# A Minibinder Against a Cupin Domain Protein

The target was a cupin type-2 domain-containing protein from Verrucomicrobiota: MKSLTGLAGFIAVLPMLSAQTPNPSTPPAAKLTSAVYEWDKMEPKPIPNGMRRALFDGPTTTLDQLHCHITTLNPGERSGEPRKHLQEEVIIIKDGTVEVNYDGHTQSAGAGSVIFFAAGATTFLRNPGKEPATYTVIYYYTPLTPKK

The starting design was a 93-residue minibinder: SNLIEYYVIFILTEEGLSITVEDEEGELSEEEKEFIADAVEDAMEEFYENNFGISLGDDPSFEELRKMMEDIFSGENVEDFREFALLVIRRNQ

Predicted complex (target, then binder):
């Protein structure tokens, strides 16, 4: 007989519905299609350390997932704690300058810079300046992306 | 077509976050349930970073986990999280 050693601080139940057919006719998640995402039509939403613009997230013909969002990072803020990412990432600096931290290294990246994070890198960004920094985050999964 | 209904159950205590899968019809194997739970855990961290700009470290505190749970399961975020979790489950298959 097993018992909990502490009181529950939070409980949530998430109902899920999944198709399990033996036929590949199971509809895949909607694939991303060609489009233009205009800056002025994006809907920025506040986050604790700045603003976030969600763009797209889904499978493509060749990728299991392709994700894109735009972050505006407030002066003095970090993107978060250093975290290891199994997937590859590309970051493109639109405005401002960030410090890029990866695997114990630090580099500065100003507007127009392109950052690539290899699979398995431990990373975060910091805005050391007095102005907001804005950058596009792209990441993707393939069948070759390392699994846990 | 055969649709499988199941529930993902999240229990946070001072010892950590427990994620389990229950299906009333018994259509999921224990291996499938474990796979789903692991994928959902990954989805929580990824969703939180993507949508809240917060990356939790290797050993998040109880308070950090509680805040994440409150944020993900509040209001309209929960439906977005459900869809994202399905994407991650499918991606990992």
């Amino acid at each position: 007989m097993k018992s909990l050693t502490g009181l529950a601080g939070f409980i949530a139940v998430l109902p899920m519905l999944s198709a399990q057919t033996p036929n590949p006719s199971t509809p895949p998640a909607a694939k991303l299609t060609s489009a233009v995402y205009e800056w002025d039509k994006m809907e920025p939403k506040p986050i604790p350390n700045g603003m976030r613009r969600a763009l797209f997230d889904g499978p493509t013909t060749t990728l299991d997932q392709l994700h894109c969002h735009i972050t505006t990072l407030n002066p003095g803020e970090r993107s978060g704690e250093p975290r290891k990412h199994l997937q590859e990432e590309v970051i493109i600096i639109k405005d401002g300058t960030v410090e890029v931290n990866y695997d114990g290294h630090t580099q500065s990246a100003g507007a127009g810079s392109v950052i690539f994070f290899a699979a398995g890198a431990t990373t975060f960004l910091r805005n050391p300046g007095k102005e907001p920094a804005t950058y596009t985050v792209i990441y993707y999964y393939t069948p070759l992306t390392p699994k846990k | 077509s055969n649709l499988i209904e199941y529930y993902v159950i999240f229990i946070l205590t001072e010892e950590g976050l427990s994620i389990t899968v229950e299906d009333e019809e018994g259509e999921l194997s224990e291996e499938e349930k474990e796979f789903i739970a692991d994928a959902v855990e990954d989805a929580m961290e990824e969703f939180y970073e993507n949508n809240f700009g917060i990356s939790l470290g290797d050993d998040p505190s109880f308070e950090e986990l509680r805040k994440m749970m409150e944020d993900i399961f509040s209001g309209e975020n929960v439906e977005d999280f459900r869809e994202f979790a399905l994407l991650v489950i499918r991606r990992n298959q």

The binder's first strand paired with target residues 9 to 20, whose nonpolar side chains also met its second and third helices. Its first helix, the following loop and part of the third helix faced a more polar surface, including the target's Arg52, Asp57, Gln65, Arg83 and Tyr139. All structures and changes in binding were computed, not measured.

## Trial 1: E5K + I9V + F81H

The binder's strand residues Glu5 and Ile9 lay against target Leu17 and Val13, and its helical Phe81 against Leu14. The mutant looked like a large step backward in predicted binding. No reliable pose emerged. Polar histidine may have suited Leu14 poorly, but no substitution was tested alone.

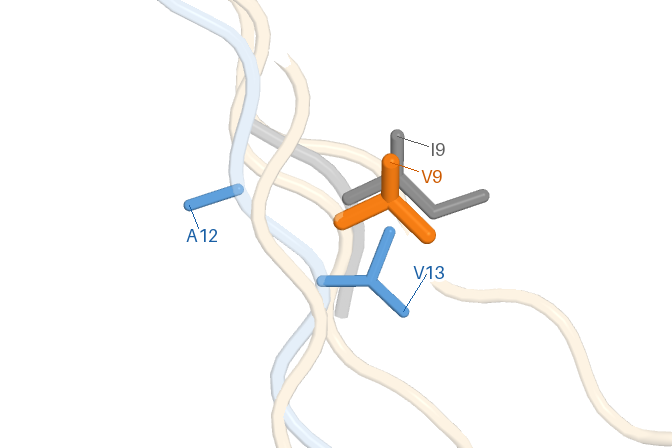
I9V near target Ala12 and Val13, overlaid on the earlier pose, with the old side chain gray, the new orange and the target blue. These views use one predicted model apiece and draw its polar contacts as dashes; only those that persist from model to model count as bonds in the text.

## Trial 2: N50D + S55R

Asn50, in the binder's first helix, touched target Arg52, His67 and Tyr139. Loop residue Ser55 met Gly80, Glu81 and Arg83. With both replaced, binding was predicted to be better, and this variant became the current lead.

Asp50 kept its contacts, while Arg55 hydrogen-bonded to the backbones of target Glu81 and Thr123. The binder's Leu56 backbone gained a bond to Arg83, though bonds to Tyr139 and Asn49 were lost elsewhere. Better loop anchoring may have outweighed the like charges now paired: Asp50 with target Asp57, and Arg55 with target Arg83.

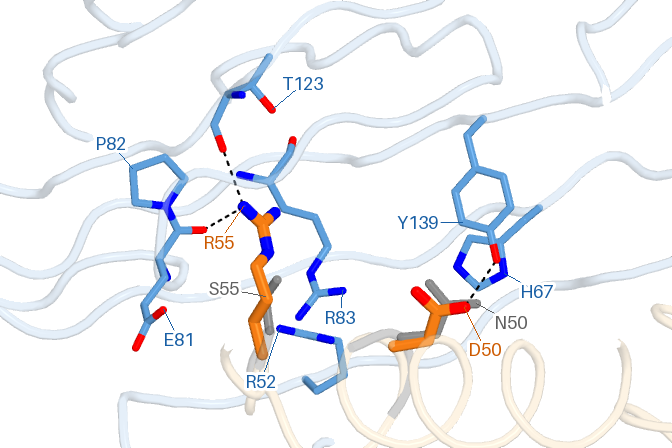
S55R and N50D with target Arg52, His67, Glu81, Arg83, Thr123 and Tyr139.

## Trial 3: R55I + E70M + R91I

Besides the loop's Arg55, this trial replaced helical Glu70, which touched target Phe10, and Arg91, which bonded to Gln65 and rested on Asp64 and Tyr141. The binder's modelled grip was greatly loosened, leaving no dependable pose. Isoleucine cannot make either arginine's side-chain hydrogen bonds, a plausible cause.

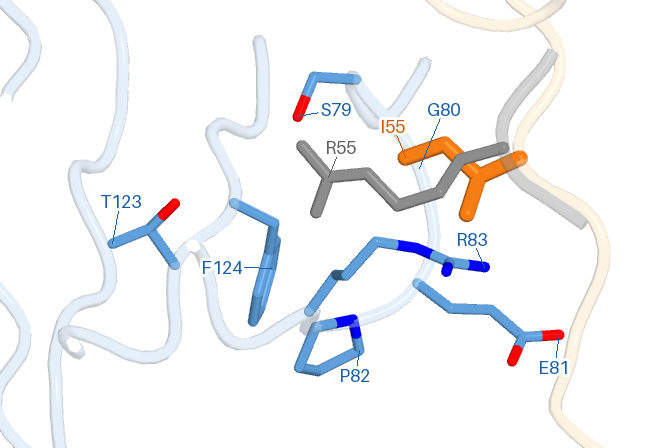
R55I overlaid on the earlier pose, beside target Glu81, Arg83 and Thr123.

## Trial 4: Y6D + D50R

The binder's Tyr6 covered target Met16, and Asp50 hydrogen-bonded to Tyr139 beside His67. On this prediction, the pair would make binding much weaker. The complex could not be placed with confidence. Aspartate probably made a poor partner for methionine, and arginine may have crowded a site that accepted the shorter asparagine and aspartate.

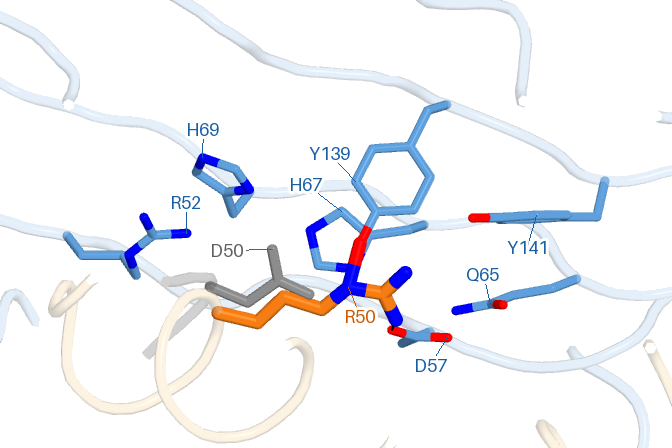
D50R among target Arg52, Asp57, His67 and Tyr139.

## Trial 5: M69W + R82V + L86V

Three helical binder residues changed: Met69 on target Phe10, Arg82 on Leu14 and Met16, and Leu86 on Met16. The change hurt predicted binding badly.

Trp69 spread across target residues 10 to 12, but neither valine held Met16, and contacts with Gly9 disappeared. The valines were probably too short, and tryptophan may have disturbed the end of the strand pairing.

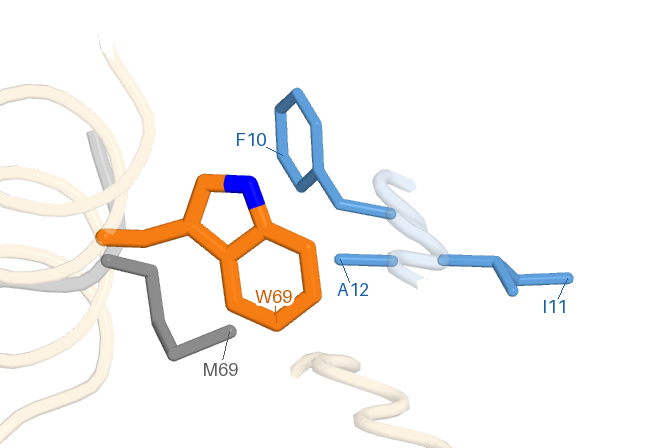
M69W against target Phe10, Ile11 and Ala12.

## Trial 6: G53D + F62L

Gly53, in the binder's loop, only grazed the target around Ile47 and Asn49, while helical Phe62 lay on Gly9. The variant showed a loss in computed affinity.

Asp53 packed against Ile47 and bonded to Asn49, but Leu62 lost steady contact, and the binder's Leu56 released Arg83. The loop may have needed glycine's flexibility, or the smaller leucine may have left a gap.

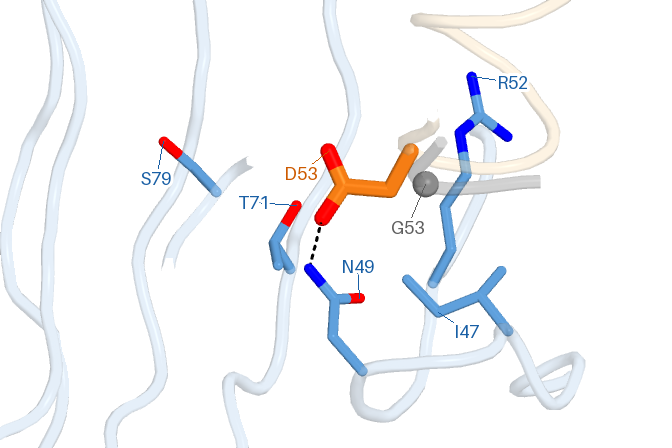
G53D near target Ile47, Asn49 and Arg52.

## Trial 7: G53F + A85P

The binder's Gly53 changed again, along with Ala85, which brushed target Met16 from the third helix. This mutant looked like a major setback in predicted binding and had no trustworthy pose. Proline tends to break helices, and phenylalanine may have strained the loop.

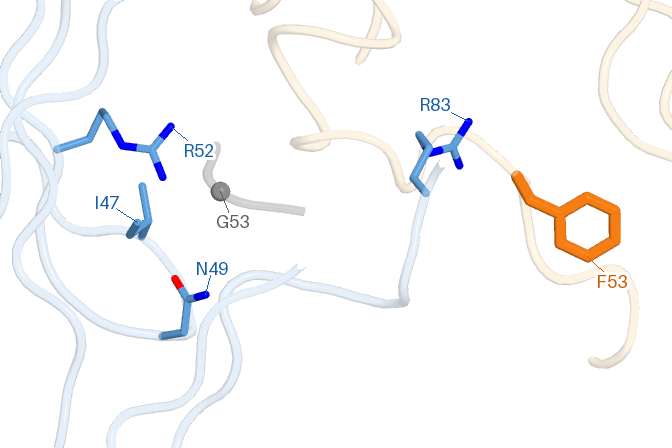
G53F overlaid on the earlier pose, near target Ile47, Asn49, Arg52 and Arg83.

## Trial 8: L3E + L12E + R91Y

At opposite ends of the binder's strand, Leu3 and Leu12 touched target Leu17 and Phe10, while Arg91 bonded to Gln65. With these replaced, binding was expected to be far poorer. No convincing pose remained. Charges against nonpolar partners were probably costly, as may have been the loss of arginine.

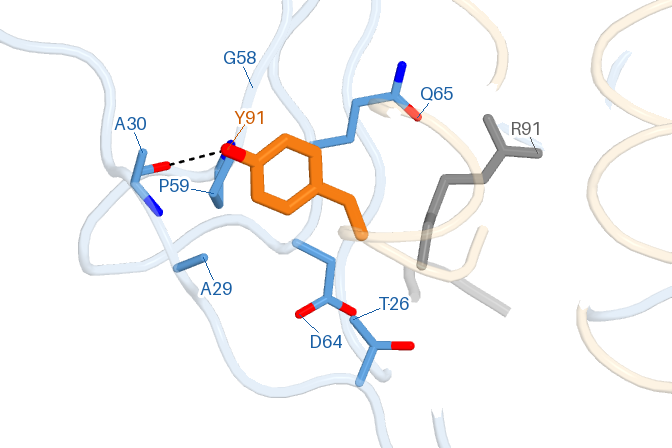
R91Y near target Pro59, Asp64 and Gln65.

## Trial 9: Y6T + F10Y

In the binder's strand, Tyr6 lay on target Met16, and Phe10 on Ala12 and Leu14. The substitutions loosened the modelled grip.

Both backbone pairings survived, but Thr6 no longer packed on Met16, nor Tyr10 on Leu14. Threonine, like aspartate earlier, may have been too small to replace the ring at position 6.

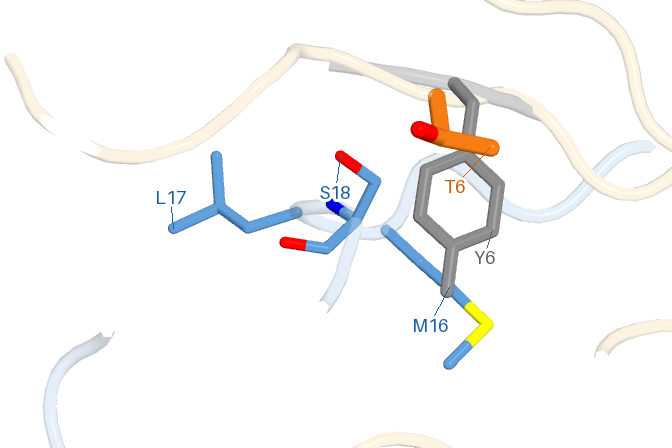
Y6T beside target Met16, Leu17 and Ser18.

## Trial 10: E5D + R82H + L86M

The binder's Glu5 touched target Leu17, Arg82 met Leu14 and Met16, and Leu86 met Met16. On this prediction, the three would weaken binding.

All those contacts persisted, and His82 added a bond to the target's Pro15 backbone. Apart from the binder's Leu87 leaving Asp57, the contacts offered little explanation.

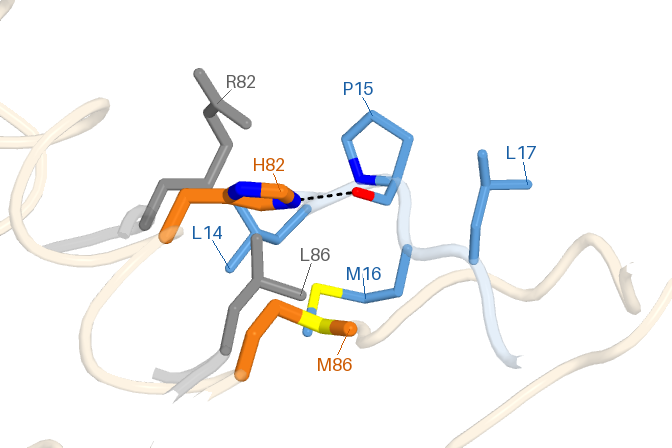
R82H and L86M against target Leu14, Pro15, Met16 and Leu17.

## Trial 11: I4H + Y7V + F84K

The binder's strand residue Ile4 touched target Gln20, and Tyr7 covered Val13 and Pro15. Phe84, in the third helix, rested against Asp57. The change helped predicted binding, and all three substitutions joined the current lead.

His4 and Val7 packed less than their predecessors. Lys84, however, formed a salt bridge with Asp57 and a hydrogen bond to Tyr139, while the binder's Glu46 bonded to Gln65 and Tyr139. Giving the target's carboxylate a positive partner was a plausible source of the gain, though it was not isolated.

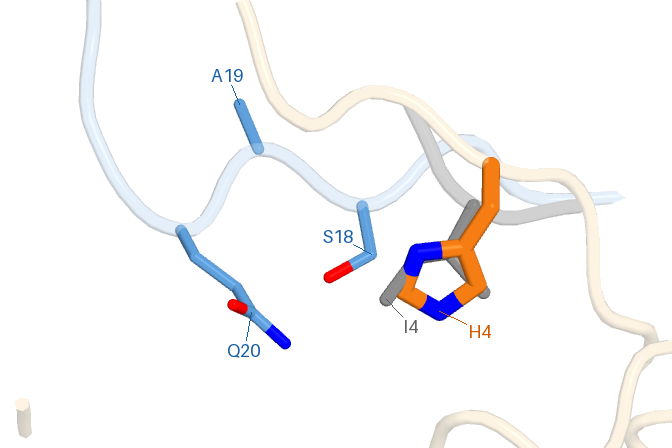
I4H beside target Ser18, Ala19 and Gln20.

## Trial 12: E5Y + L28Y

The binder's Glu5 lay on target Leu17, while loop residue Leu28 had no lasting contact. The variant showed essentially no change in computed affinity, and the lead was kept.

Tyr5 shifted to Pro15, and Tyr28 bonded to Ser18, which the binder's Tyr6 no longer touched. These exchanges may have cancelled out.

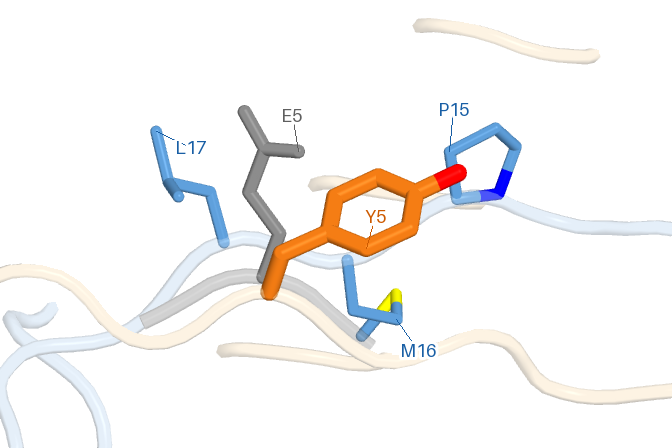
E5Y near target Pro15, Met16 and Leu17.

## Trial 13: I9V + F10L + L86M

The binder's Ile9 now only skimmed target Ala12 and Val13. Its Phe10 touched Ala12 and Leu14, and Leu86 touched Met16. In prediction the mutant looked like a wash, and it was not retained.

Leu10 kept Ala12 and the backbone pairing but lost Leu14, while Val9 and Met86 made only faint contact. Modest nonpolar exchanges seemed tolerable here, which made I9V and L86M less likely causes of the earlier losses.

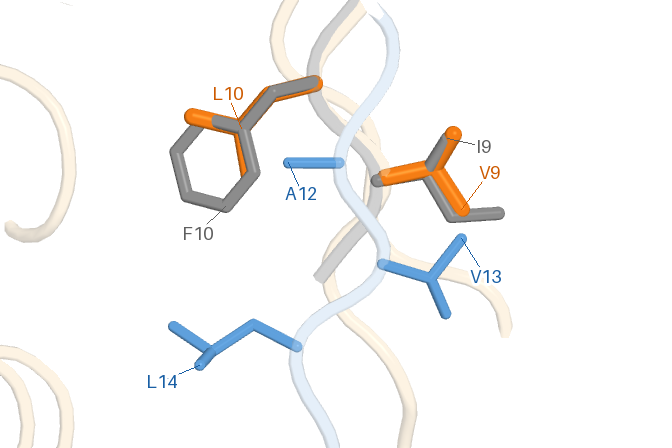
F10L and I9V along target Ala12, Val13 and Leu14.

## Trial 14: N2S + I9L + F10L

Binder positions 9 and 10 changed again, together with Asn2, which touched target Gln20. Binding was predicted to be comparable, so the lead stood.

Ser2 paired with the Gln20 backbone, Leu9 made little contact, and Leu10 again held Ala12. Preserved strand pairing may have mattered more than these particular side chains.

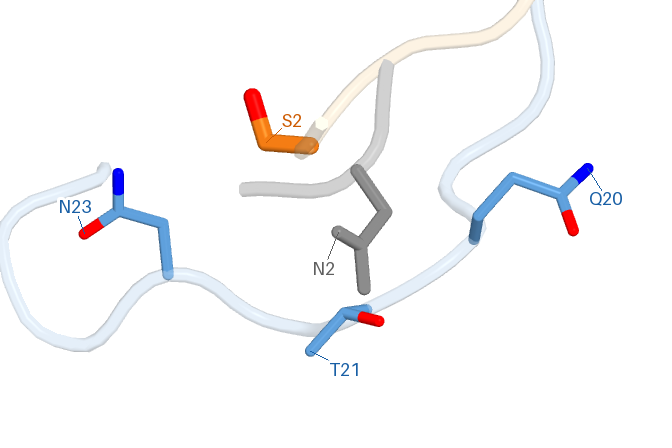
N2S near target Gln20, Thr21 and Asn23.

## Trial 15: L12I + L87F

The binder's Leu12 lay on target Phe10, and helical Leu87 against Asp57, Gly58 and Gln65. The modelled grip was loosened.

Ile12 kept Phe10, but Phe87 exchanged Asp57 and Gly58 for Pro59, and the binder's Glu46 lost its bonds to Gln65 and Tyr139. The larger ring may have unsettled this polar network, despite a new salt bridge from Asp50 to target Arg52.

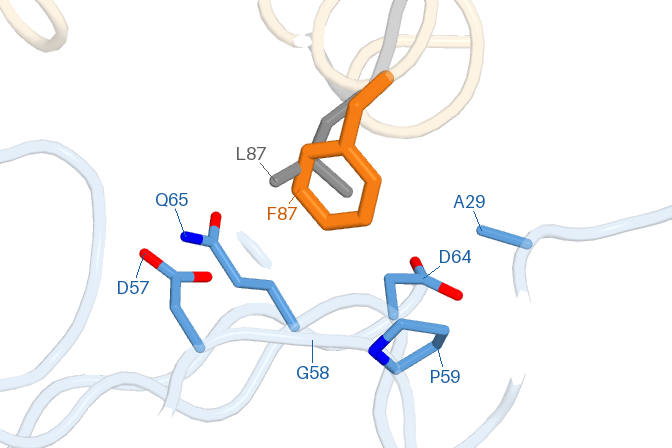
L87F among target Asp57, Gly58, Pro59 and Gln65.

## Trial 16: S1Q + E5V + E46Y

The binder's Ser1 had no stable contact, Glu5 touched target Leu17, and helical Glu46 bonded to Gln65 and Tyr139. On this prediction, the substitutions would make binding weaker.

Gln1 stayed free and Val5 kept Leu17. Tyr46 still touched Tyr139 but bonded instead to target His85 and Gln87, and the binder's Leu56 again released Arg83. The new bonds probably did not repay those lost.

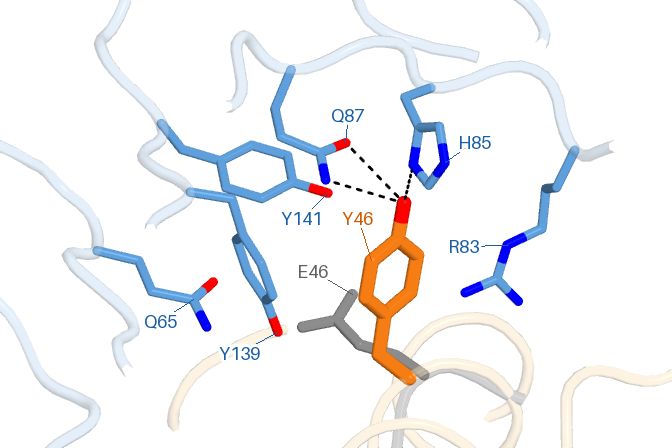
E46Y among target Gln65, Arg83, His85, Gln87 and Tyr139.

## What the target wants from a binder

The best design came from trial 11 and carried I4H + Y7V + N50D + S55R + F84K: SNLHEYVVIFILTEEGLSITVEDEEGELSEEEKEFIADAVEDAMEEFYEDNFGIRLGDDPSFEELRKMMEDIFSGENVEDFREKALLVIRRNQ

Its modelled interface was confident, and its predicted binding was far better than that of the starting design.

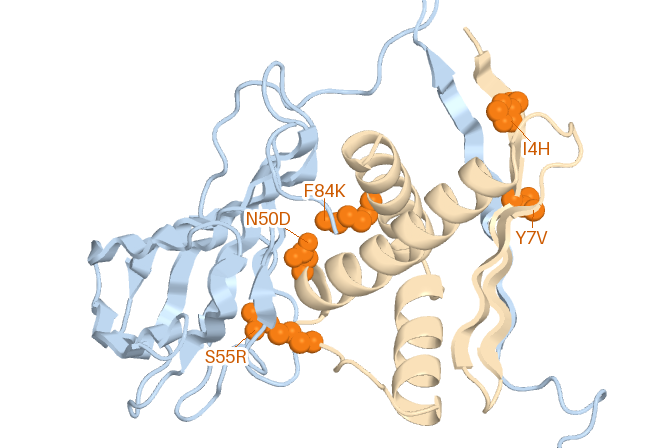
The final complex, with the target pale blue, the binder pale orange and the substituted side chains as orange spheres.

The predictions favored a binder strand paired along target Phe10 to Ser18, with nonpolar cover from Tyr6, Leu12, Met69, Phe81 and Leu86. Binder position 10 accepted phenylalanine or leucine, and positions 2, 5 and 9 allowed some variation.

On the polar surface, they favored a positive Lys84 opposite target Asp57, short Asp50 and Glu46 bonding to target Tyr139, and Arg91 at target Gln65, with Leu87 alongside. In the binder's loop they favored flexible Gly53 and a long hydrogen-bond donor, Arg55, reaching the target backbone.

Variants were predicted to fare worse when they put charges on the strand's nonpolar contacts, shortened the side chains over target Met16, placed proline in the third helix or added bulk at binder positions 46, 50, 53, 69 or 87. Because substitutions always came in groups, each of these preferences remained an inference.